Nanobody replacements against a HigA family antidote protein

The binder covers a patch of helices and connecting loops on the HigA family addiction module antidote protein from an unclassified Methylobacterium. The patch mixes hydrophobic and polar side chains with both acidic and basic ones.

Target sequence: MPIMSYRLQNPGHPGGYVLRNVIEPRDLTVMDAASLLDVPRQALFDFLNEKVPLTAELAFRIETVFGIEMETLMDMQTQFDIAEARKQFQPLRTELAAKARAPMPGSAQQPADIPMRTVVRRSSALA

Starting nanobody (VHH): QVQLQESGGGLVQAGGSLRLSCAASGNISDLDVVGWYRQAPGKERELVASISSTRKIDYADSVKGRFTISRDNAKNTVYLQMNSLKPEDTAVYYCAAIGPSSDSTDYGSPEAYDYWGQGTQVTVSS

Backbone model:
């Protein structure tokens, strides 16, 4: 029996998925869809164009109005965030691995506030 | 703050074709609707075609089947392909756009459009 676990390399942002699979097939403008979802037009526009992450509230509204499972959308966002974080923090992996192999008494405190880059919407070739 | 620049107008014989281009100073993906209006002498400005960020397309009845609007994100440009041109199509053609923060509920009204180009003349001789 094959093992089907794998790590997605370039998972798509859920905004593009909703645009292509929910909004476009229904022939809706952003104005129409924002009215149905009862959200600001600008907020929906930014999400569909992959400029901002999915919020749980927006996922709930999309499930309620359009029937796409909230879990599906939020899993897409999670996988997108994981892939982006792996790209962004790849240099840190080497530094942390070195410290883990050679622990130093009393001097190994790592700052907990490593700067987090704001998520930038880039892709989505997966759509 | 967005500037729109039309090109591709000119003189053409009836039955001919032209392709108009609308280039934006910003990213066209930041615009909710891009449309083409035209104004003939002594007439009011009328919507010719529009394309939304969700790819919803609308055409005026007088141009359906002859004109095609499209967008090319790689070139940051919206096109109007005009085929089977008639003398009645003679006008100044304007590119116009609506940003996503607009309060407008009527994309067919010129008052809904936040940004306008300078216009390009299309003249169709008989």
């Amino acid at each position: 029996m094959p093992i089907m676990s794998y790590r997605l390399q370039n998972p798509g942002h859920p905004g593009g998925y909703v645009l292509r699979n929910v909004i476009e097939p229904r022939d809706l403008t952003v104005m129409d869809a924002a009215s149905l979802l009862d959200v600001p037009r600008q907020a929906l526009f930014d999400f569909l164009n992959e400029k901002v992450p999915l919020t749980a509230e927006l996922a709930f509204r999309i499930e309620t109005v359009f029937g796409i499972e909230m879990e599906t959308l939020m899993d897409m966002q999670t996988q997108f965030d994981i892939a982006e974080a792996r790209k962004q923090f790849q240099p840190l992996r080497t530094e942390l691995a070195a410290k883990a192999r050679a622990p130093m008494p009393g001097s190994a405190q790592q700052p907990a506030d490593i700067p987090m880059r704001t998520v930038v919407r880039r892709s989505s070739a997966l759509a | 703050q967005v500037q729109l620049q039309e090109s591709g107008g000119g003189l053409v014989q009836a039955g001919g074709s032209l392709r108009l281009s609308c280039a934006a100073s910003g990213n066209i993906s930041d615009l909710d609707v891009v449309g083409w209006y035209r104004q003939a002498p002594g007439k009011e400005r009328e919507l010719v075609a529009s394309i939304s960020s969700t790819r919803k397309i609308d055409y005026a009845d007088s141009v359906k089947g002859r004109f095609t609007i499209s967008r090319d994100n790689a070139k940051n440009t919206v096109y109007l392909q005009m085929n089977s041109l008639k003398p009645e199509d003679t006008a100044v053609y304007y590119c116009a756009a609506i940003g996503p923060s607009s309060d407008s509920t009527d994309y067919g009204s010129p008052e809904a459009y936040d940004y306008w180009g300078q216009g390009t003349q299309v003249t169709v001789s008989s």

All structures and binding changes here are computed, not measured. Numbering runs sequentially along each chain and follows no antibody scheme.

At the start, the binder's CDR1 loop meets target Val30, Phe45 and Lys51. CDR2 lies along target Leu19, Ile23, Glu24 and the stretch from Asp27 to Val30, and also reaches Phe45. CDR3 meets target Thr29, Met31, Arg41, Gln42 and Phe45. Each mutant is made from the best design so far, called the parent sequence.

1. Asp32Lys reverses the charge of a CDR1 residue resting against target Val30 and Phe45. The prediction places it far below the parent sequence. No reliable binding arrangement emerges. A longer, positive side chain may fit poorly so near target Arg41.

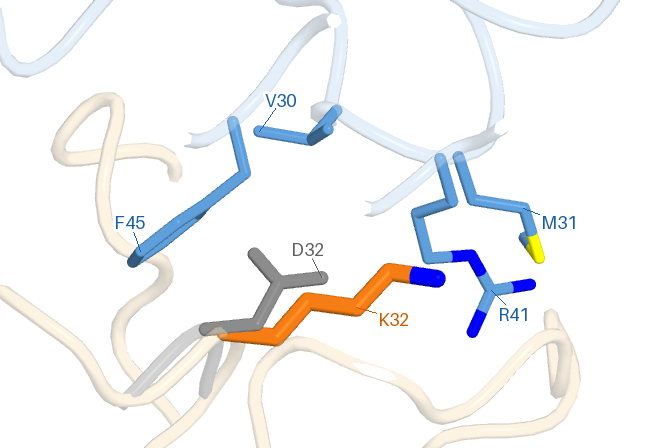
Asp32Lys laid onto the earlier pose, with the old side chain gray, the new one orange, and target Val30, Met31, Arg41 and Phe45 blue. In every panel, a dashed line is a polar contact in that particular model; the text follows the consensus of the predictions, so the two can differ.

2. Ile57Lys+Ser104Ala changes a CDR2 residue with no lasting target contact and a CDR3 residue with a backbone hydrogen bond to target Arg41. Against the parent sequence, the computed result is better, and both replacements are carried forward. Ala104 keeps the bond, Lys57 finds no consistent partner, and binder Lys56 loses its salt bridge to target Asp27. These contacts do not explain the gain, and neither replacement can be credited alone.

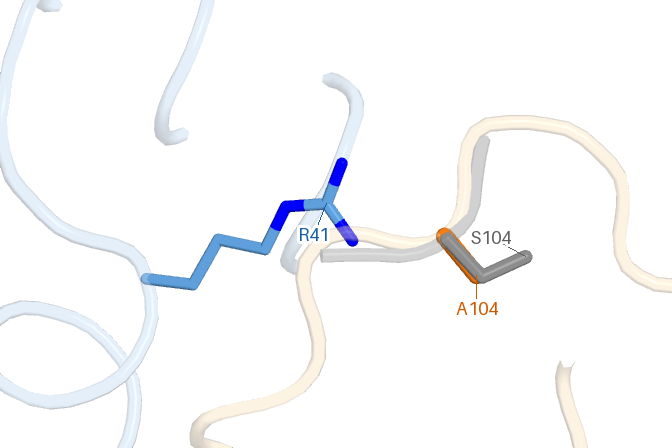
Ser104Ala beside target Arg41.

3. Lys56Asp replaces a CDR2 lysine lying against target Asp27 and Thr29. The predicted verdict is strongly detrimental. The complex cannot be modelled with confidence. Repulsion from Asp27 is plausible, as is the loss of packing by lysine's long chain.

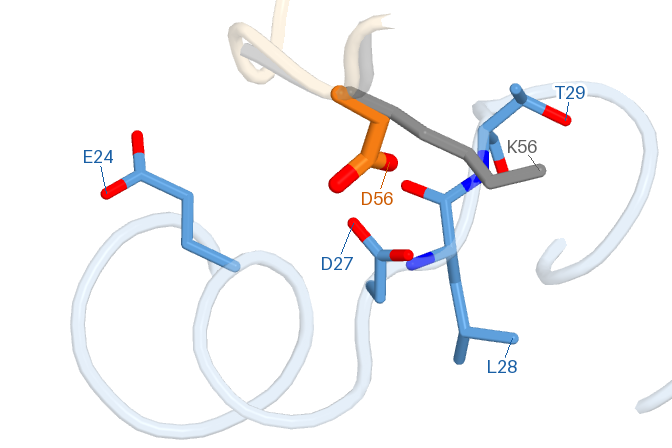
Lys56Asp laid onto the earlier pose, with target Glu24, Asp27, Leu28 and Thr29.

4. Lys56Thr puts a short, neutral residue at the same contact with target Asp27 and Thr29. Modelling ranks it far below the parent sequence. The binder adopts a different pose, with Thr56 against target Phe45 and Leu48 and hydrogen-bonded to the Leu48 backbone. Since a neutral residue also does badly, lysine's reach or positive charge probably helps set the original orientation.

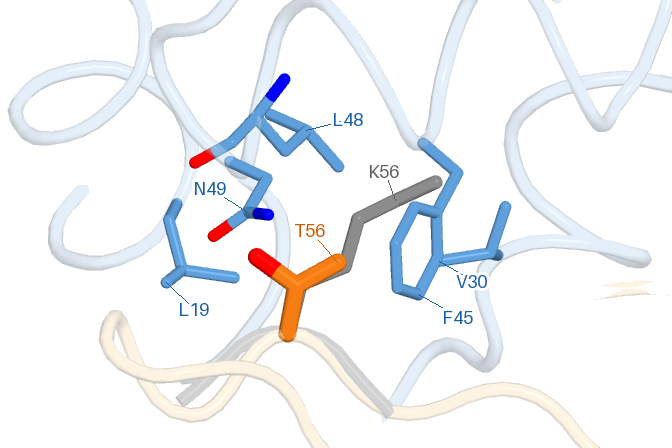
Lys56Thr with the old binder laid onto the new pose, near target Leu19, Val30, Phe45, Leu48 and Asn49.

5. Ser29Gln+Pro100Gln alters a CDR1 serine that grazes target Phe45 and Asn49 and a CDR3 proline seated on target Gln42 and Phe45. Relative to the parent sequence, predicted binding is far worse. No convincing pose is found. Losing proline's rigid ring beside Phe45 is a likely cause, though the two effects are not separated.

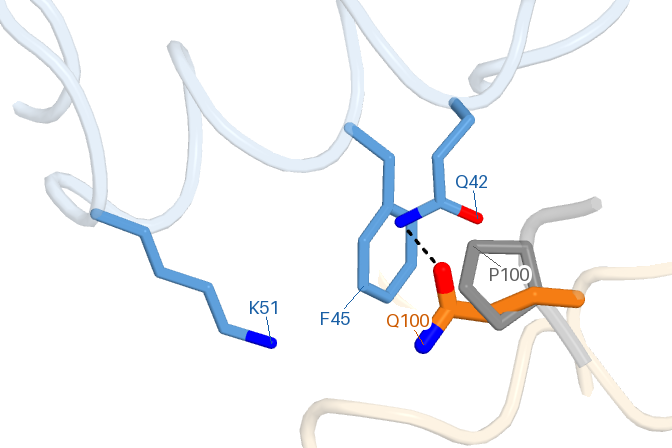
Pro100Gln with target Gln42, Phe45 and Lys51.

6. Ser101Asp+Tyr107Val changes two CDR3 residues: the serine brushes target Gln42, and the tyrosine covers target Thr29 and Met31. The computed verdict is detrimental. Asp101 makes a backbone hydrogen bond to Gln42 and binder Lys56 gains contact with target Leu28, but Val107 scarcely reaches Met31. The lost packing may outweigh those additions.

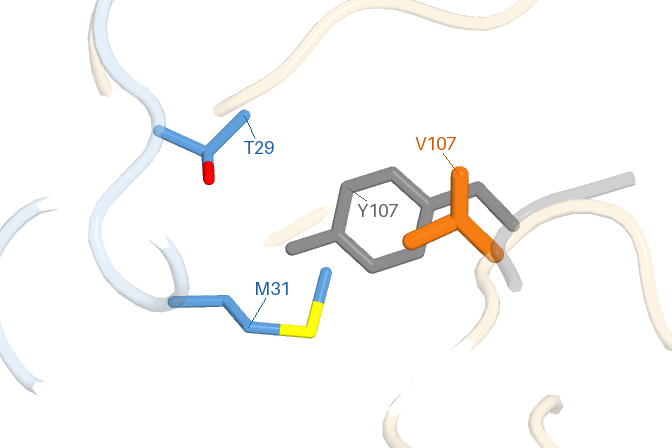
Tyr107Val with target Thr29 and Met31.

7. Arg55Lys+Ser101Arg replaces residues in light contact with target Glu24 and Gln42, respectively. The prediction puts this mutant below the parent sequence. Lys55 settles against Glu24, and Arg101 both lies against Gln42 and hydrogen-bonds to it. The closer contacts leave the decline unexplained.

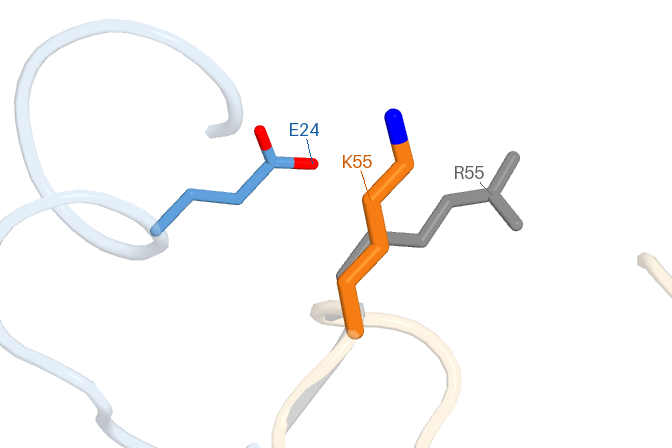
Arg55Lys beside target Glu24.

8. Ala104Trp enlarges a CDR3 residue whose contact is a backbone hydrogen bond to target Arg41. Compared with the parent sequence, it is modelled as worse. The bond persists, and binder Thr105 gains packing against target Met31. Tryptophan adds no side-chain contact, so its bulk may burden the loop for no return.

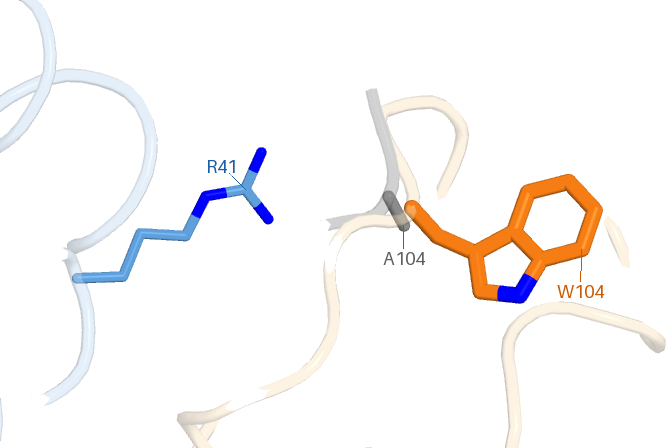
Ala104Trp beside target Arg41.

9. Tyr107Arg exchanges the ring lying over target Thr29 and Met31 for a flexible, positive side chain. The predicted effect is severely detrimental. Arg107 only skims those residues, although salt bridges appear from binder Asp32 to target Arg41 and from binder Lys56 to target Asp27. Weaker packing and a like charge near Arg41 probably both contribute.

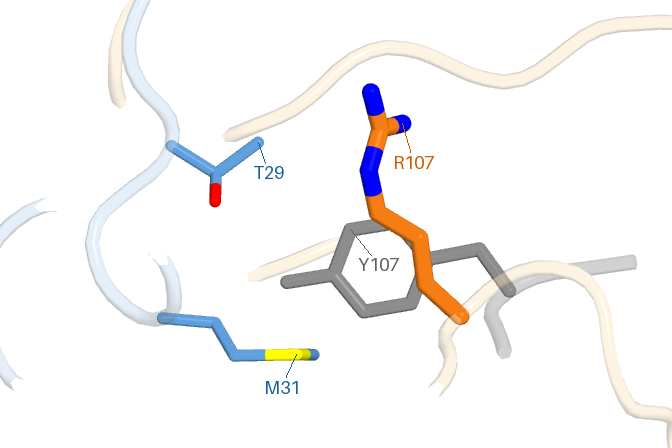
Tyr107Arg with target Thr29 and Met31.

10. Asp32Ile+Ser52Gln changes the aspartate against target Val30 and Phe45 and a CDR2 serine that just reaches target Thr29. Computation places the mutant far below the parent sequence. Its placement on the target is uncertain. Together with the first mutant, this suggests that position 32 prefers a small acid despite its hydrophobic neighbours, though Gln52 may share the blame.

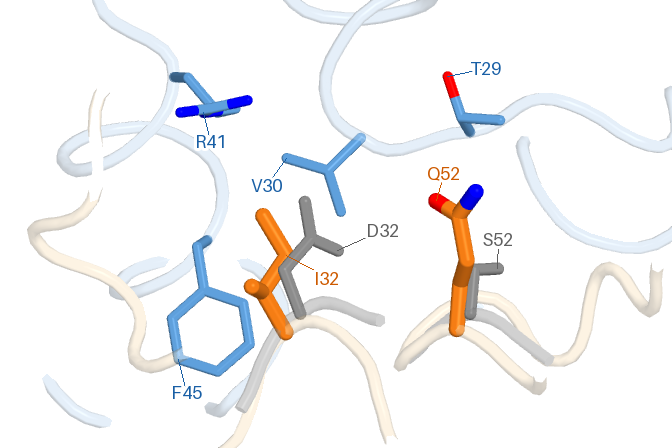
Asp32Ile+Ser52Gln with target Thr29, Val30, Arg41 and Phe45.

11. Ser52Tyr changes only the serine in glancing contact with target Thr29. Against the parent sequence, predicted binding is better, and Tyr52 is carried forward. The tyrosine rests on Thr29, and binder Thr54 gains packing against target Leu28 and Val30. The ring seems to fill space that serine leaves open, seating CDR2 more closely.

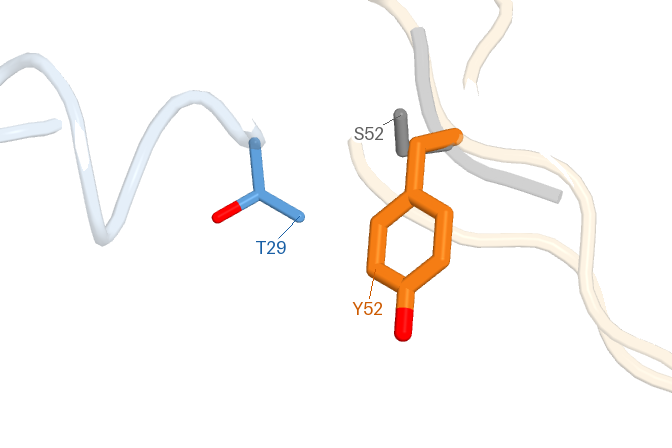
Ser52Tyr beside target Thr29.

12. Pro100Ser+Tyr107Trp replaces the proline on target Gln42 and Phe45 and the tyrosine that now lies on target Met31 and hydrogen-bonds to Arg41. The modelled verdict is strongly detrimental. No dependable complex results. Both mutants lacking Pro100 end this way, which points to the proline, but each carries a second replacement.

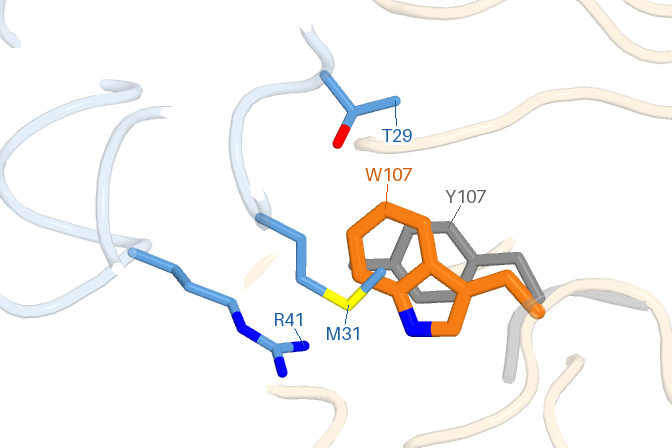
Tyr107Trp laid onto the earlier pose, with target Thr29, Met31 and Arg41.

13. Gly99Pro+Tyr107Glu changes a CDR3 glycine with no regular target contact and the same tyrosine at target Met31 and Arg41. The prediction places it above the parent sequence, and both replacements are carried forward. Glu107 stays against Met31 and forms a salt bridge with Arg41, which also pairs with binder Asp32 and lightly touches Pro99. Binder Ser102 and Ala104 lose their backbone hydrogen bonds to Arg41. Charge pairing plausibly more than repays that loss, and proline may stiffen the loop, but the credit cannot be divided.

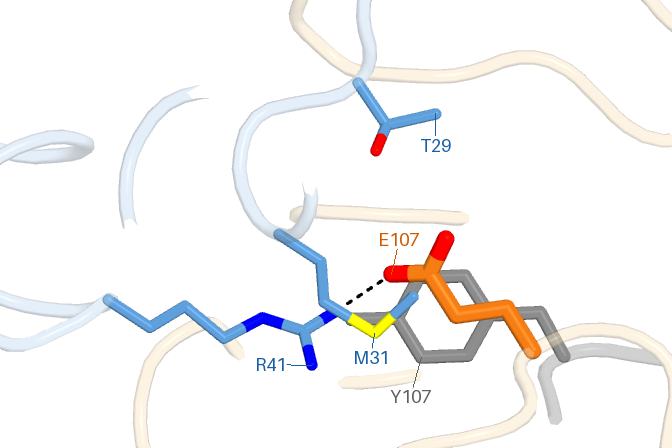
Tyr107Glu with target Thr29, Met31 and Arg41.

14. Leu31Ile+Lys56Thr alters a CDR1 leucine grazing target Phe45 and the lysine against target Asp27 and Thr29. Relative to the parent sequence, the computed result is far worse. The binder has no well-defined pose. Lys56Thr alone does similar damage in mutant 4, so it may suffice here, leaving the effect of Ile31 unknown.

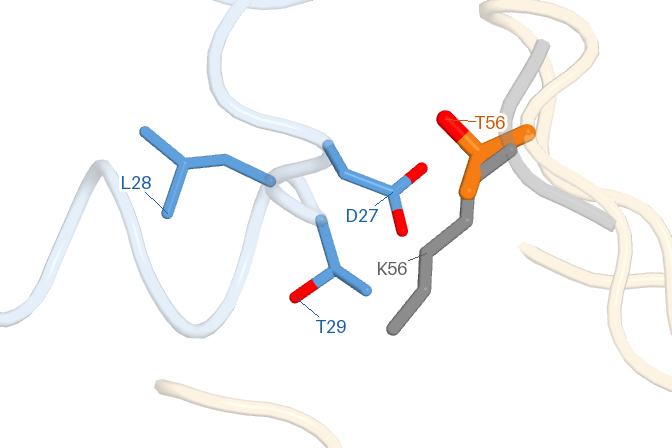
Lys56Thr laid onto the earlier pose, with target Asp27, Leu28 and Thr29.

15. Ser29Leu replaces the CDR1 serine at the edge of target Phe45 and Asn49. The predicted effect is inconsequential, and the parent sequence stays. Leu29 only brushes target Phe45 and Lys51, probably burying too little surface to matter.

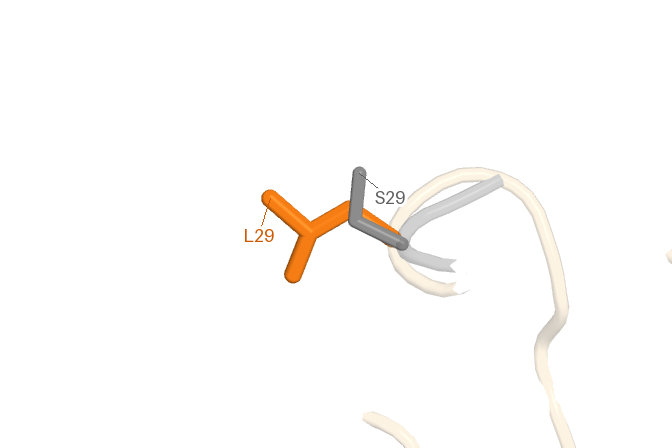
Ser29Leu, with no target residue close enough to be drawn.

The best design is mutant 13, which differs from the start by Ser52Tyr+Ile57Lys+Gly99Pro+Ser104Ala+Tyr107Glu. It is predicted to bind far better than the starting nanobody, and its interface is modelled with confidence.

Final sequence: QVQLQESGGGLVQAGGSLRLSCAASGNISDLDVVGWYRQAPGKERELVASIYSTRKKDYADSVKGRFTISRDNAKNTVYLQMNSLKPEDTAVYYCAAIPPSSDATDEGSPEAYDYWGQGTQVTVSS

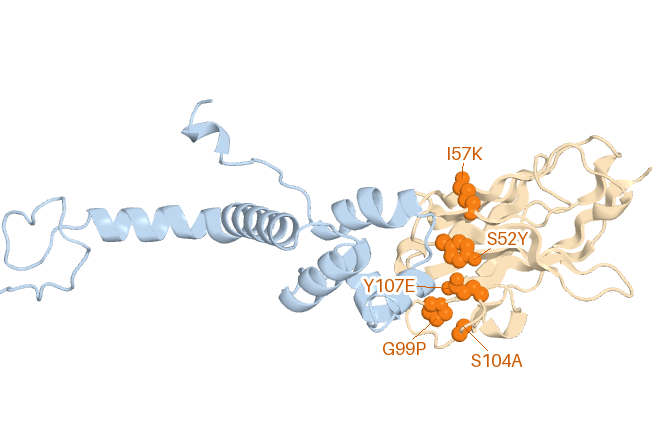
The whole final complex, with the target pale blue, the binder pale orange and the side chains that differ from the start as orange spheres.

In CDR2, the predictions favor a close fit around target Thr29, with an aromatic ring at binder position 52 and a long, positive lysine at 56. Binder Thr54 sits among target Leu19, Ile23 and Val30 and hydrogen-bonds to the Leu28 backbone, while binder Ser53 meets target Phase45; neither is varied here. Salt bridges from binder Arg55 to target Glu24 and from binder Asp30 to target Lys51 also appear in the final model, without being tested in isolation.

Across CDR1 and CDR3, the predictions favor acids at binder positions 32 and 107 facing target Arg41, with 107 long enough to lie against target Met31. They also favor keeping binder Pro100 on target Phe45 and a small residue at binder position 104, while position 29 tolerates leucine without gain. They disfavor positive charge at 32 or 107, a short side chain at 56, tryptophan at 104 and, on the evidence of paired replacements, removing Pro100. Extra contacts alone do not ensure better predicted binding.